The starting design was an antibody Fv, a VH chain paired with a VL chain, set against a heavy metal transporter from Actinomycetes, possibly just one domain of it.

Target sequence: MSTQTFHATGLTCGHCASAVQEELTALDGVEGAEVTVVKDGASTIVVTTVRDLGQDEVSAALDEAGGYELVTPLGA

Starting design: VH: QVQLQQSAAELARPGASVKMSCKASGYTSTDYGFHWVKQRPGQGLEWIGYIIPSYGVAEYNQNFKDKTTLTADKSSSTAYMQLNSLTSEDSAVYYCARRDDDGEEIYWGQGTLVTVSA VL: DIVLTQSPASLAVSLGQRATISCRASESLSFGGENDLNWFQQTPGQPPKLLIYGASNLASGVPARFSGSGSGTDFSLNIHPMEEDDTAMYFCQQDFTVQETFGGGTKLEIK

Predicted complex (target, then binder):
């Protein structure tokens, strides 16, 4: 069991958080997902898994949940 | 405390473009959106969108998506808004705004007046 | 987009009395006991100022004579007692969705 942290934009409420949790936990090997919503900023998604998730599959899950965008901070 | 300083008033011709700025001073995080709001004389407020400088990501009101381009410079804590293909309907005061990290307060710029005249 | 309808458009209130401004949303702004409806005050020639966030939470530095209430689709801003400095435009605003919207505004004056 390990955790991975992702960031996404476009989330505004707990309903968005629940939709993201649902799509991520439907991915193979995902045991849980915790979403902290930050309006007008990057929300934090902590996924508990038995394997490493790829960015493409996380991005697809976010898109399916509500068209949310997987993002990474720009460099220093 | 935090202050948002907006660029000077603009006078432009129809069909031109203008680019205005909003610079944050004092302590601010670049992880939160710099919002832009339009207010025509004697009228209400319209949300244009925001940009998050740390990510370079913008969200737009669909009505402004073809009118506006939002950019930012993370290193100078400055957000920019460009208005394209100006018409008289674009004559307004444009505010920038940013909520504090706790969300209990919103900092506003003083506004930038754009006047579009032939 | 979520439409916010304010009423009345204009209101005159005597000093010391209660002013009440309504905001109705075209869709519920509620999830999990939270209501994403904010109230702003705007004095002529000035930028807006946040008064209330989350329907009922007083923003930093705002006097306790301002209060917000409501849930779902129906919200109110209450000012008691009314003071001279409260003459302004008042706007509700929702950030329940990414497509943020403002109400049309209410002009509040001293009677």
């Amino acid at each position: 069991m390990s955790t991975q942290t992702f960031h996404a934009t476009g989330l505004t409420c707990g309903h968005c958080a629940s939709a993201v949790q649902e799509e991520l936990t439907a991915l193979d090997g995902v045991e849980g997902a915790e979403v902290t919503v930050v309006k007008d900023g990057a929300s934090t998604i902590v996924v508990t898994t038995v394997r490493d998730l790829g960015q493409d599959e996380v991005s697809a899950a976010l898109d399916e949940a509500g068209g949310y965008e997987l993002v990474t901070p720009l460099g220093a | 405390q935090v202050q948002l300083q907006q660029s000077a008033a603009e006078l432009a011709r129809p069909g031109a473009s203008v680019k205005m700025s909003c610079k944050a001073s004092g302590y601010t995080s670049t992880d939160y959106g710099f919002h832009w709001v339009k207010q025509r004389p004697g009228q209400g407020l319209e949300w244009i969108g925001y940009i998050i400088p740390s990510y370079g990501v913008a969200e737009y009101n669909q009505n402004f998506k073809d009118k506006t381009t939002l950019t930012a410079d993370k290193s100078s804590s400055t957000a920019y808004m460009q208005l394209n293909s100006l018409t008289s309907e674009d004559s307004a005061v444009y505010y920038c705004a940013r909520r504090d990290d706790d969300g209990e307060e919103i900092y506003w710029g003083q506004g930038t007046l754009v006047t579009v005249s032939a | 987009d979520i439409v916010l309808t304010q009423s009345p458009a204009s209101l005159a209130v005597s000093l010391g009395q209660r002013a009440t401004i309504s905001c109705r949303a075209s869709e519920s702004l509620s999830f999990g006991g939270e209501n994403d409806l904010n109230w702003f005050q705007q004095t002529p020639g000035q930028p807006p100022k946040l008064l209330i966030y989350g329907a009922s939470n007083l923003a930093s530095g705002v006097p306790a004579r301002f209060s917000g209430s409501g849930s779902g689709t129906d919200f109110s801003l209450n000012i008691h007692p009314m003071e001279e400095d409260d003459t302004a435009m008042y706007f509700c605003q929702q950030d329940f969705t990414v497509q943020e919207t403002f109400g049309g505004g209410t002009k509040l004056e001293i009677k």

All structures and binding outcomes here were computed, not measured. Numbering runs sequentially along each chain, following no antibody scheme, and residues without a VH or VL label are the target's.

The Fv sat over a target loop carrying Lys39 and Asp40. VL Asp36 and VL Asp95 formed salt bridges with Lys39, while VH Gly33, VH His35, VH Tyr50 and VH Arg99 surrounded Asp40. On one flank, VH Tyr55 lay against Ala42 and Val71 through Pro73. On the other, VL loops covered Gly10 and Thr12 through His15.

Round 1 made VH S54A, VH V57A and VL F31Y, and my read on the prediction is a probable gain in affinity. VL Tyr31 kept the old ring's contact with Gly14 and His15, and its hydroxyl added a hydrogen bond to Ser18. VH Ala54 retained a backbone bond to Leu74, which needs no serine hydroxyl. The smaller VH Ala57 withdrew from Thr9, perhaps making room for the new bond between VH Glu59 and that residue. The credit could not be divided, and all three changes entered the running best.

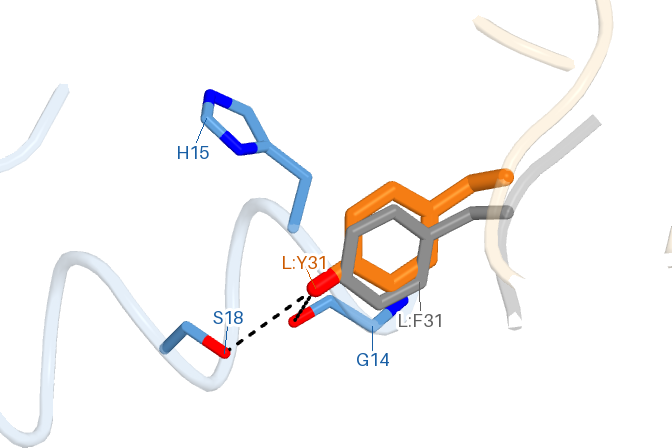
VL F31Y beside Gly14, His15 and Ser18, with the old side chain gray, the new one orange and target residues blue. Only one of the repeated predictions is pictured each time, with dashes for its possible hydrogen bonds; the text goes by what most predictions agree on, which may be fewer bonds.

In round 2, VL Y31Q and VL T97I left the predicted hold on the target about as it was. VL Gln31 still met His15 but lost Gly14 and Ser18, suggesting that the Ser18 bond was dispensable. VL Ile97, like the threonine before it, only grazed Thr12. Neither change was kept.

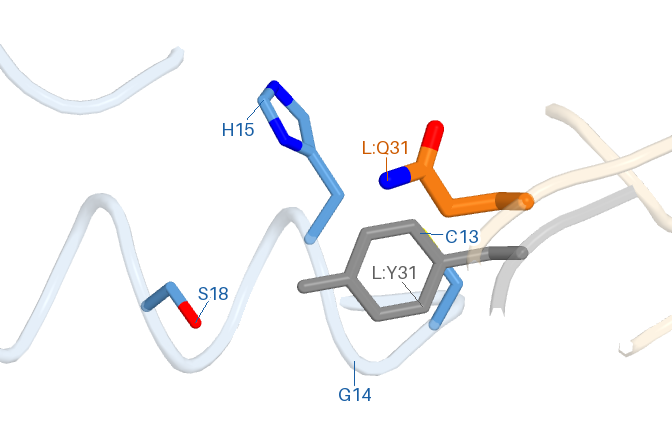
VL Y31Q near Cys13, Gly14, His15 and Ser18.

Round 3 combined VH G56W, VL Y31P and VL D95Q, which were predicted to reduce affinity sharply from the running best. No reliable pose emerged, so explanations are inferences from the old contacts. Glutamine removed a charge paired with Lys39, proline removed the ring against Gly14 and His15, and tryptophan added bulk near Leu74.

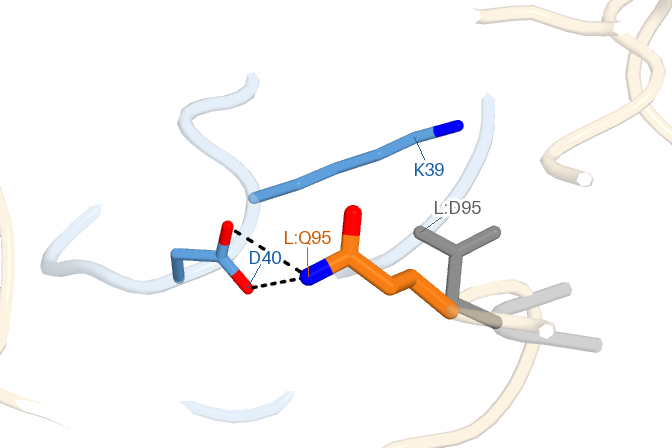
VL D95Q with Lys39 and Asp40.

For round 4's variant, VH Y32Q with VH A54D, computed affinity fell steeply. The model could not place it with confidence. VH Tyr32 had rested against Val38, and VH Ala54 had bonded to the backbone of Leu74. Polar or charged replacements may have suited those hydrophobic neighbours poorly.

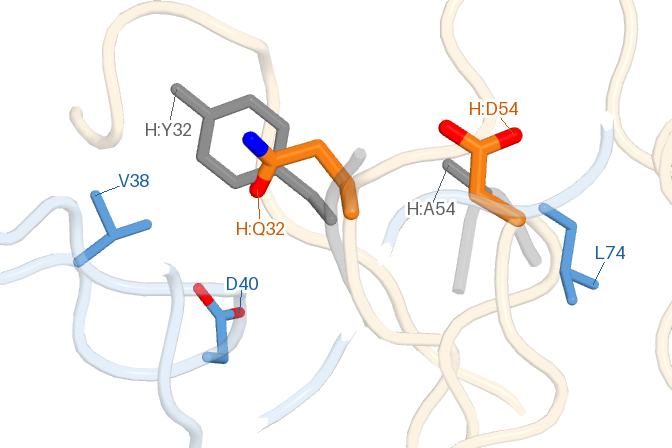
VH Y32Q and VH A54D overlaid on the earlier pose, near Val38, Asp40 and Leu74.

Round 5 tried VH D31E, VH G33A and VL F96Y, which I read as a probable loss in predicted affinity. The Fv docked differently. VH Ala33 lacked glycine's backbone bond to Asp40, and VL Tyr96 left Thr12 for Gly54 and Gln55. With the whole pose altered, these contacts said little about the individual changes.

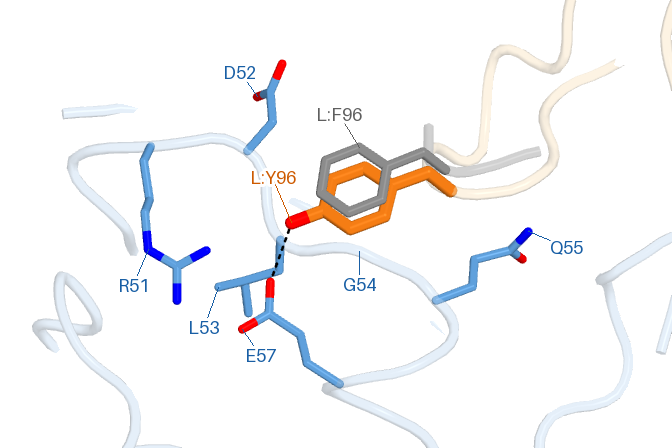
VL F96Y near Leu53, Gly54 and Gln55, with the old binder overlaid on the new pose.

In round 6, VH G33S, VH Y55K and VL D95N left the modelled hold far looser, with no trustworthy pose. Lysine is a poor substitute for a ring that had spanned His7, Ala42 and Val71 through Pro73. Asparagine could not form the salt bridge to Lys39, and serine may have crowded Asp40.

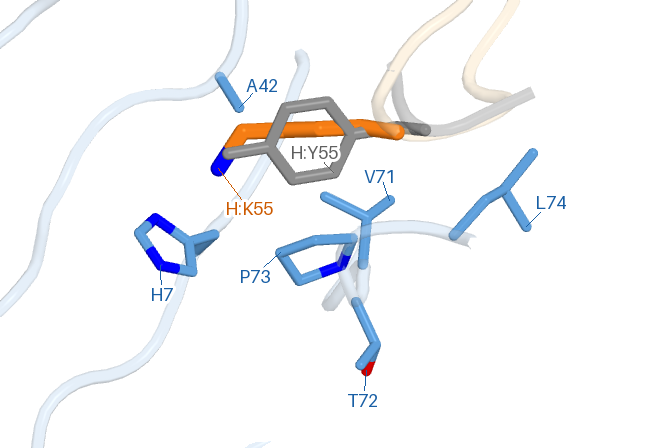
VH Y55K overlaid on the earlier pose, among His7, Ala42, Val71, Thr72 and Pro73.

Round 7's VH D31E and VL E100Y were predicted to enhance affinity greatly over the running best. VL Glu100 had made no stable target contact, whereas VL Tyr100 hydrogen-bonded to Asp40. Replacing an acid near that carboxylate with a neutral donor seems the likelier explanation, since VH Glu31 stayed peripheral, although neither change was tested alone. Both were carried forward.

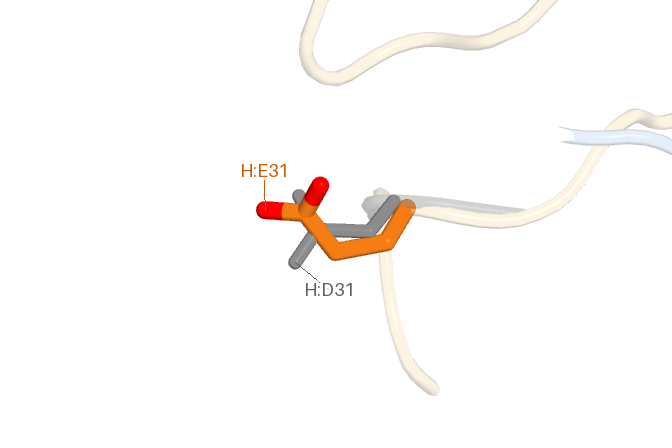
VH D31E, with no target residue close enough to draw.

With VH Y32F, VH G33A and VL F96Y in round 8, predicted affinity dropped far below the running best. VH Phe32 loosened from Val38, and VL Tyr96 kept the bond to Thr12 while adding Cys13. VH Ala33 held its backbone bond but now pressed against Asp40. The pose shifted, separating VH Tyr50 from Asp40 and VH Glu59 from Gly10. The added methyl may have been too much for this site.

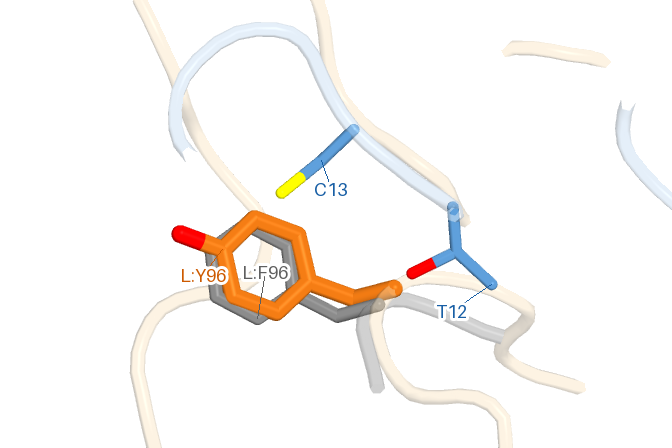
VL F96Y beside Thr12 and Cys13.

Round 9 brought VH E31Q and VH Y55F, and my read is a large predicted loss. VH Gln31 gave up what had been only faint contacts. VH Phe55 kept Ala42 and Val71 and reached Thr9, but lost His7, Thr72 and Pro73. As the pose slid, VL Asp95 lost its backbone bond to Lys39. The tyrosine hydroxyl may have helped seat the ring.

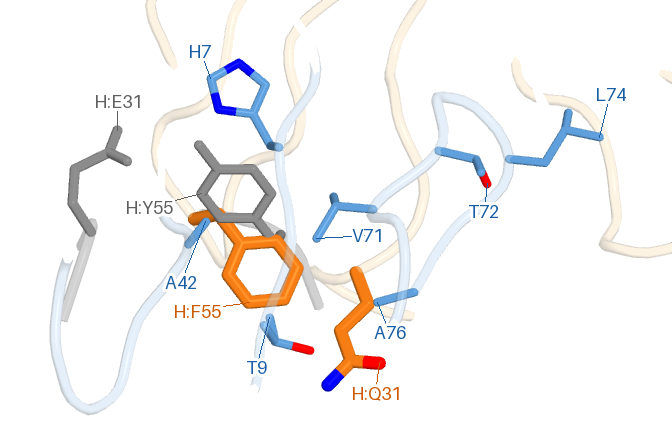
VH Y55F and VH E31Q, with His7, Thr9, Ala42, Val71 and Thr72.

In round 10, VH Y32M, VL F96Y and VL V98H tightened the predicted hold. VL Tyr96 kept the backbone bond to Thr12, added one to His15, and nestled against Cys13 and His15. VL His98 preserved valine's contact with Gly10 and bonded to the backbone of Gly66. VH Met32 only brushed Val38, but VH Arg99 settled against Lys39 and Asp40. All three joined the running best. VL F96Y had appeared in two losing variants, both containing VH G33A, which casts suspicion on the alanine.

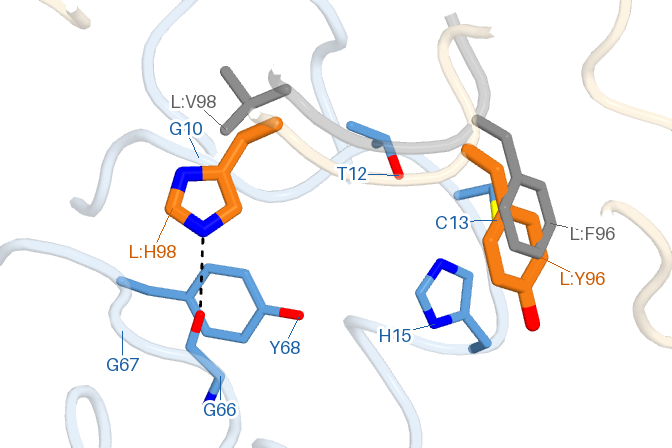
VL F96Y and VL V98H among Gly10, Thr12, Cys13, His15 and Gly66.

Round 11's VH H35W and VL Y31K were expected to reduce affinity greatly. VH Trp35 still bonded to Asp40, while VL Lys31 kept His15 but lost Gly14. Elsewhere, VH Lys74 released Leu74, VL Tyr96 left Cys13, and VL His98 lost Gly66. A bulky indole at the centre may have disturbed both flanks.

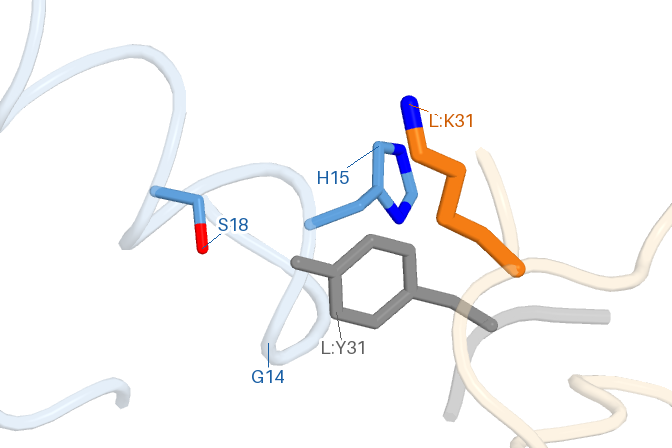
VL Y31K near Gly14, His15 and Ser18.

For round 12's VH H35E, VL D95Y and VL Y96V, computed affinity fell a long way, and the pose was unresolved. The changes put an acid where histidine had bonded to Asp40, removed a charge partner of Lys39, and took away the ring against Cys13 and His15. Any of these could have been costly.

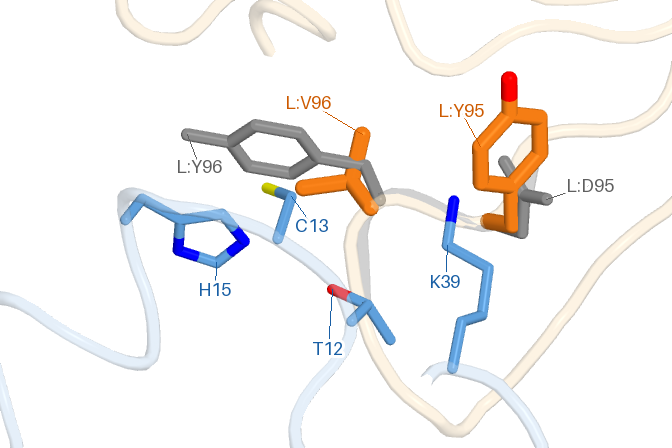
VL Y96V and VL D95Y overlaid on the earlier pose, with Thr12, Cys13, His15 and Lys39.

Round 13 made VH E31K and VH M32F, which I read as a probable predicted loss. VH Lys31 remained peripheral. VH Phe32 met Val38 and Asp40 more closely than methionine had, but VH Arg99 lost its contact with Lys39. The contacts do not clearly explain this result.

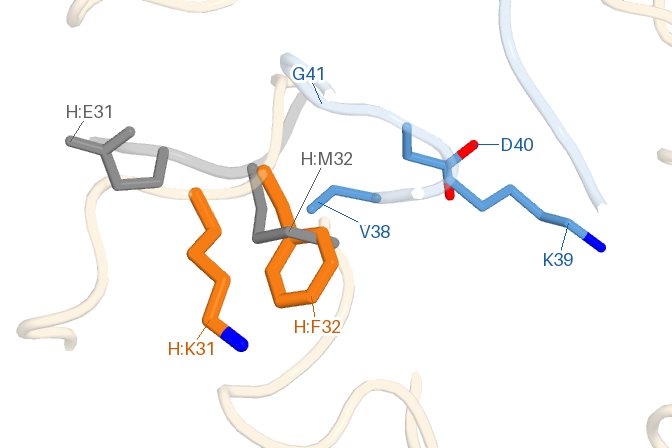
VH M32F and VH E31K beside Val38 through Gly41.

In round 14, VL D95E and VL Y100N left the modelled hold much looser, without a dependable pose. Glutamate kept the charge facing Lys39 but lengthened the side chain, and asparagine was probably too short to reach Asp40 as tyrosine had.

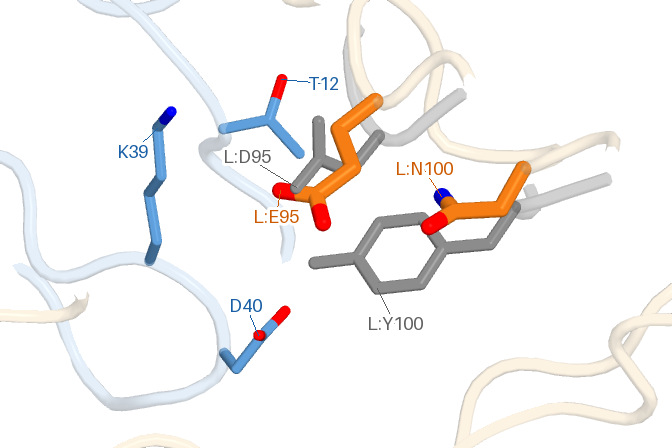
VL D95E and VL Y100N with Thr12, Lys39 and Asp40.

Round 15's VL Y31A and VL Y96F were predicted to reduce affinity. VL Ala31 kept His15 but lost Gly14. VL Phe96 retained only the bond to Thr12, losing Cys13 and His15. Because round 2 had tolerated losing the VL Tyr31 ring, the change at VL position 96 is the stronger suspect.

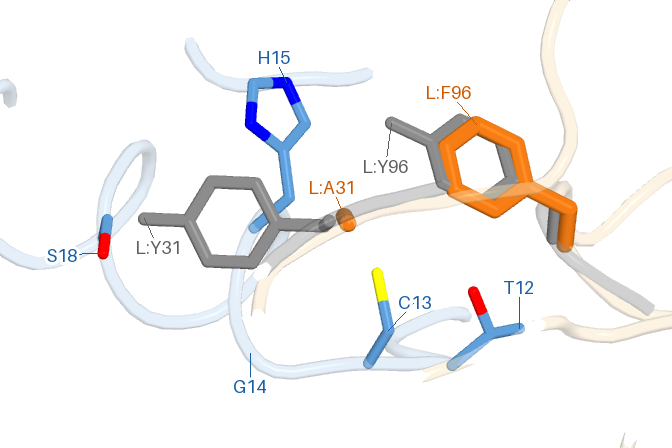
VL Y96F and VL Y31A near Thr12 through His15 and Ser18.

The best design overall came from round 10, with a confidently modelled interface and far better predicted binding than the start. It carried VH D31E, Y32M, S54A and V57A, plus VL F31Y, F96Y, V98H and E100Y.

Final design: VH: QVQLQQSAAELARPGASVKMSCKASGYTSTEMGFHWVKQRPGQGLEWIGYIIPAYGAAEYNQNFKDKTTLTADKSSSTAYMQLNSLTSEDSAVYYCARRDDDGEEIYWGQGTLVTVSA VL: DIVLTQSPASLAVSLGQRATISCRASESLSYGGENDLNWFQQTPGQPPKLLIYGASNLASGVPARFSGSGSGTDFSLNIHPMEEDDTAMYFCQQDYTHQYTFGGGTKLEIK

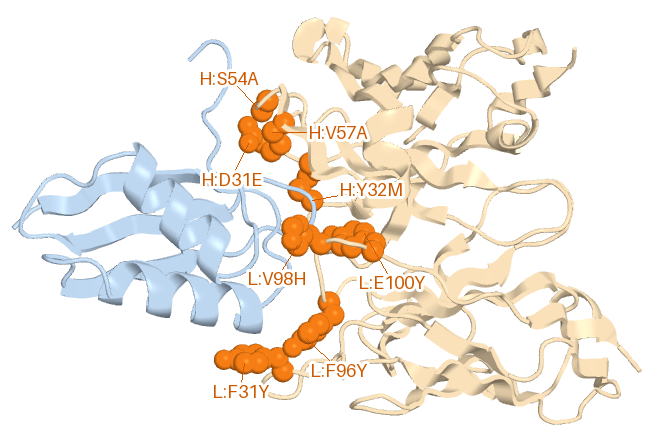
The final complex, with the target pale blue, the binder pale orange and side chains that differ from the start as orange spheres.

The predictions favor a binder built around the target's Lys39 and Asp40. Lys39 was best served by aspartates at VL 36 and 95. Asp40 suited glycine at VH 33, histidine at VH 35, arginine at VH 99 and tyrosines at VH 50 and VL 100. On the flanks, the favored side chains were tyrosine at VH 55 against Val71 through Pro73, tyrosine at VL 96 against Cys13 and His15, and histidine at VL 98 reaching Gly66, with small residues at VH 54 and 57.

The predictions disfavor extra bulk or negative charge beside Asp40, replacing VL Asp95, and giving up VH Tyr55. Every change was made alongside others, so these preferences remain inferences.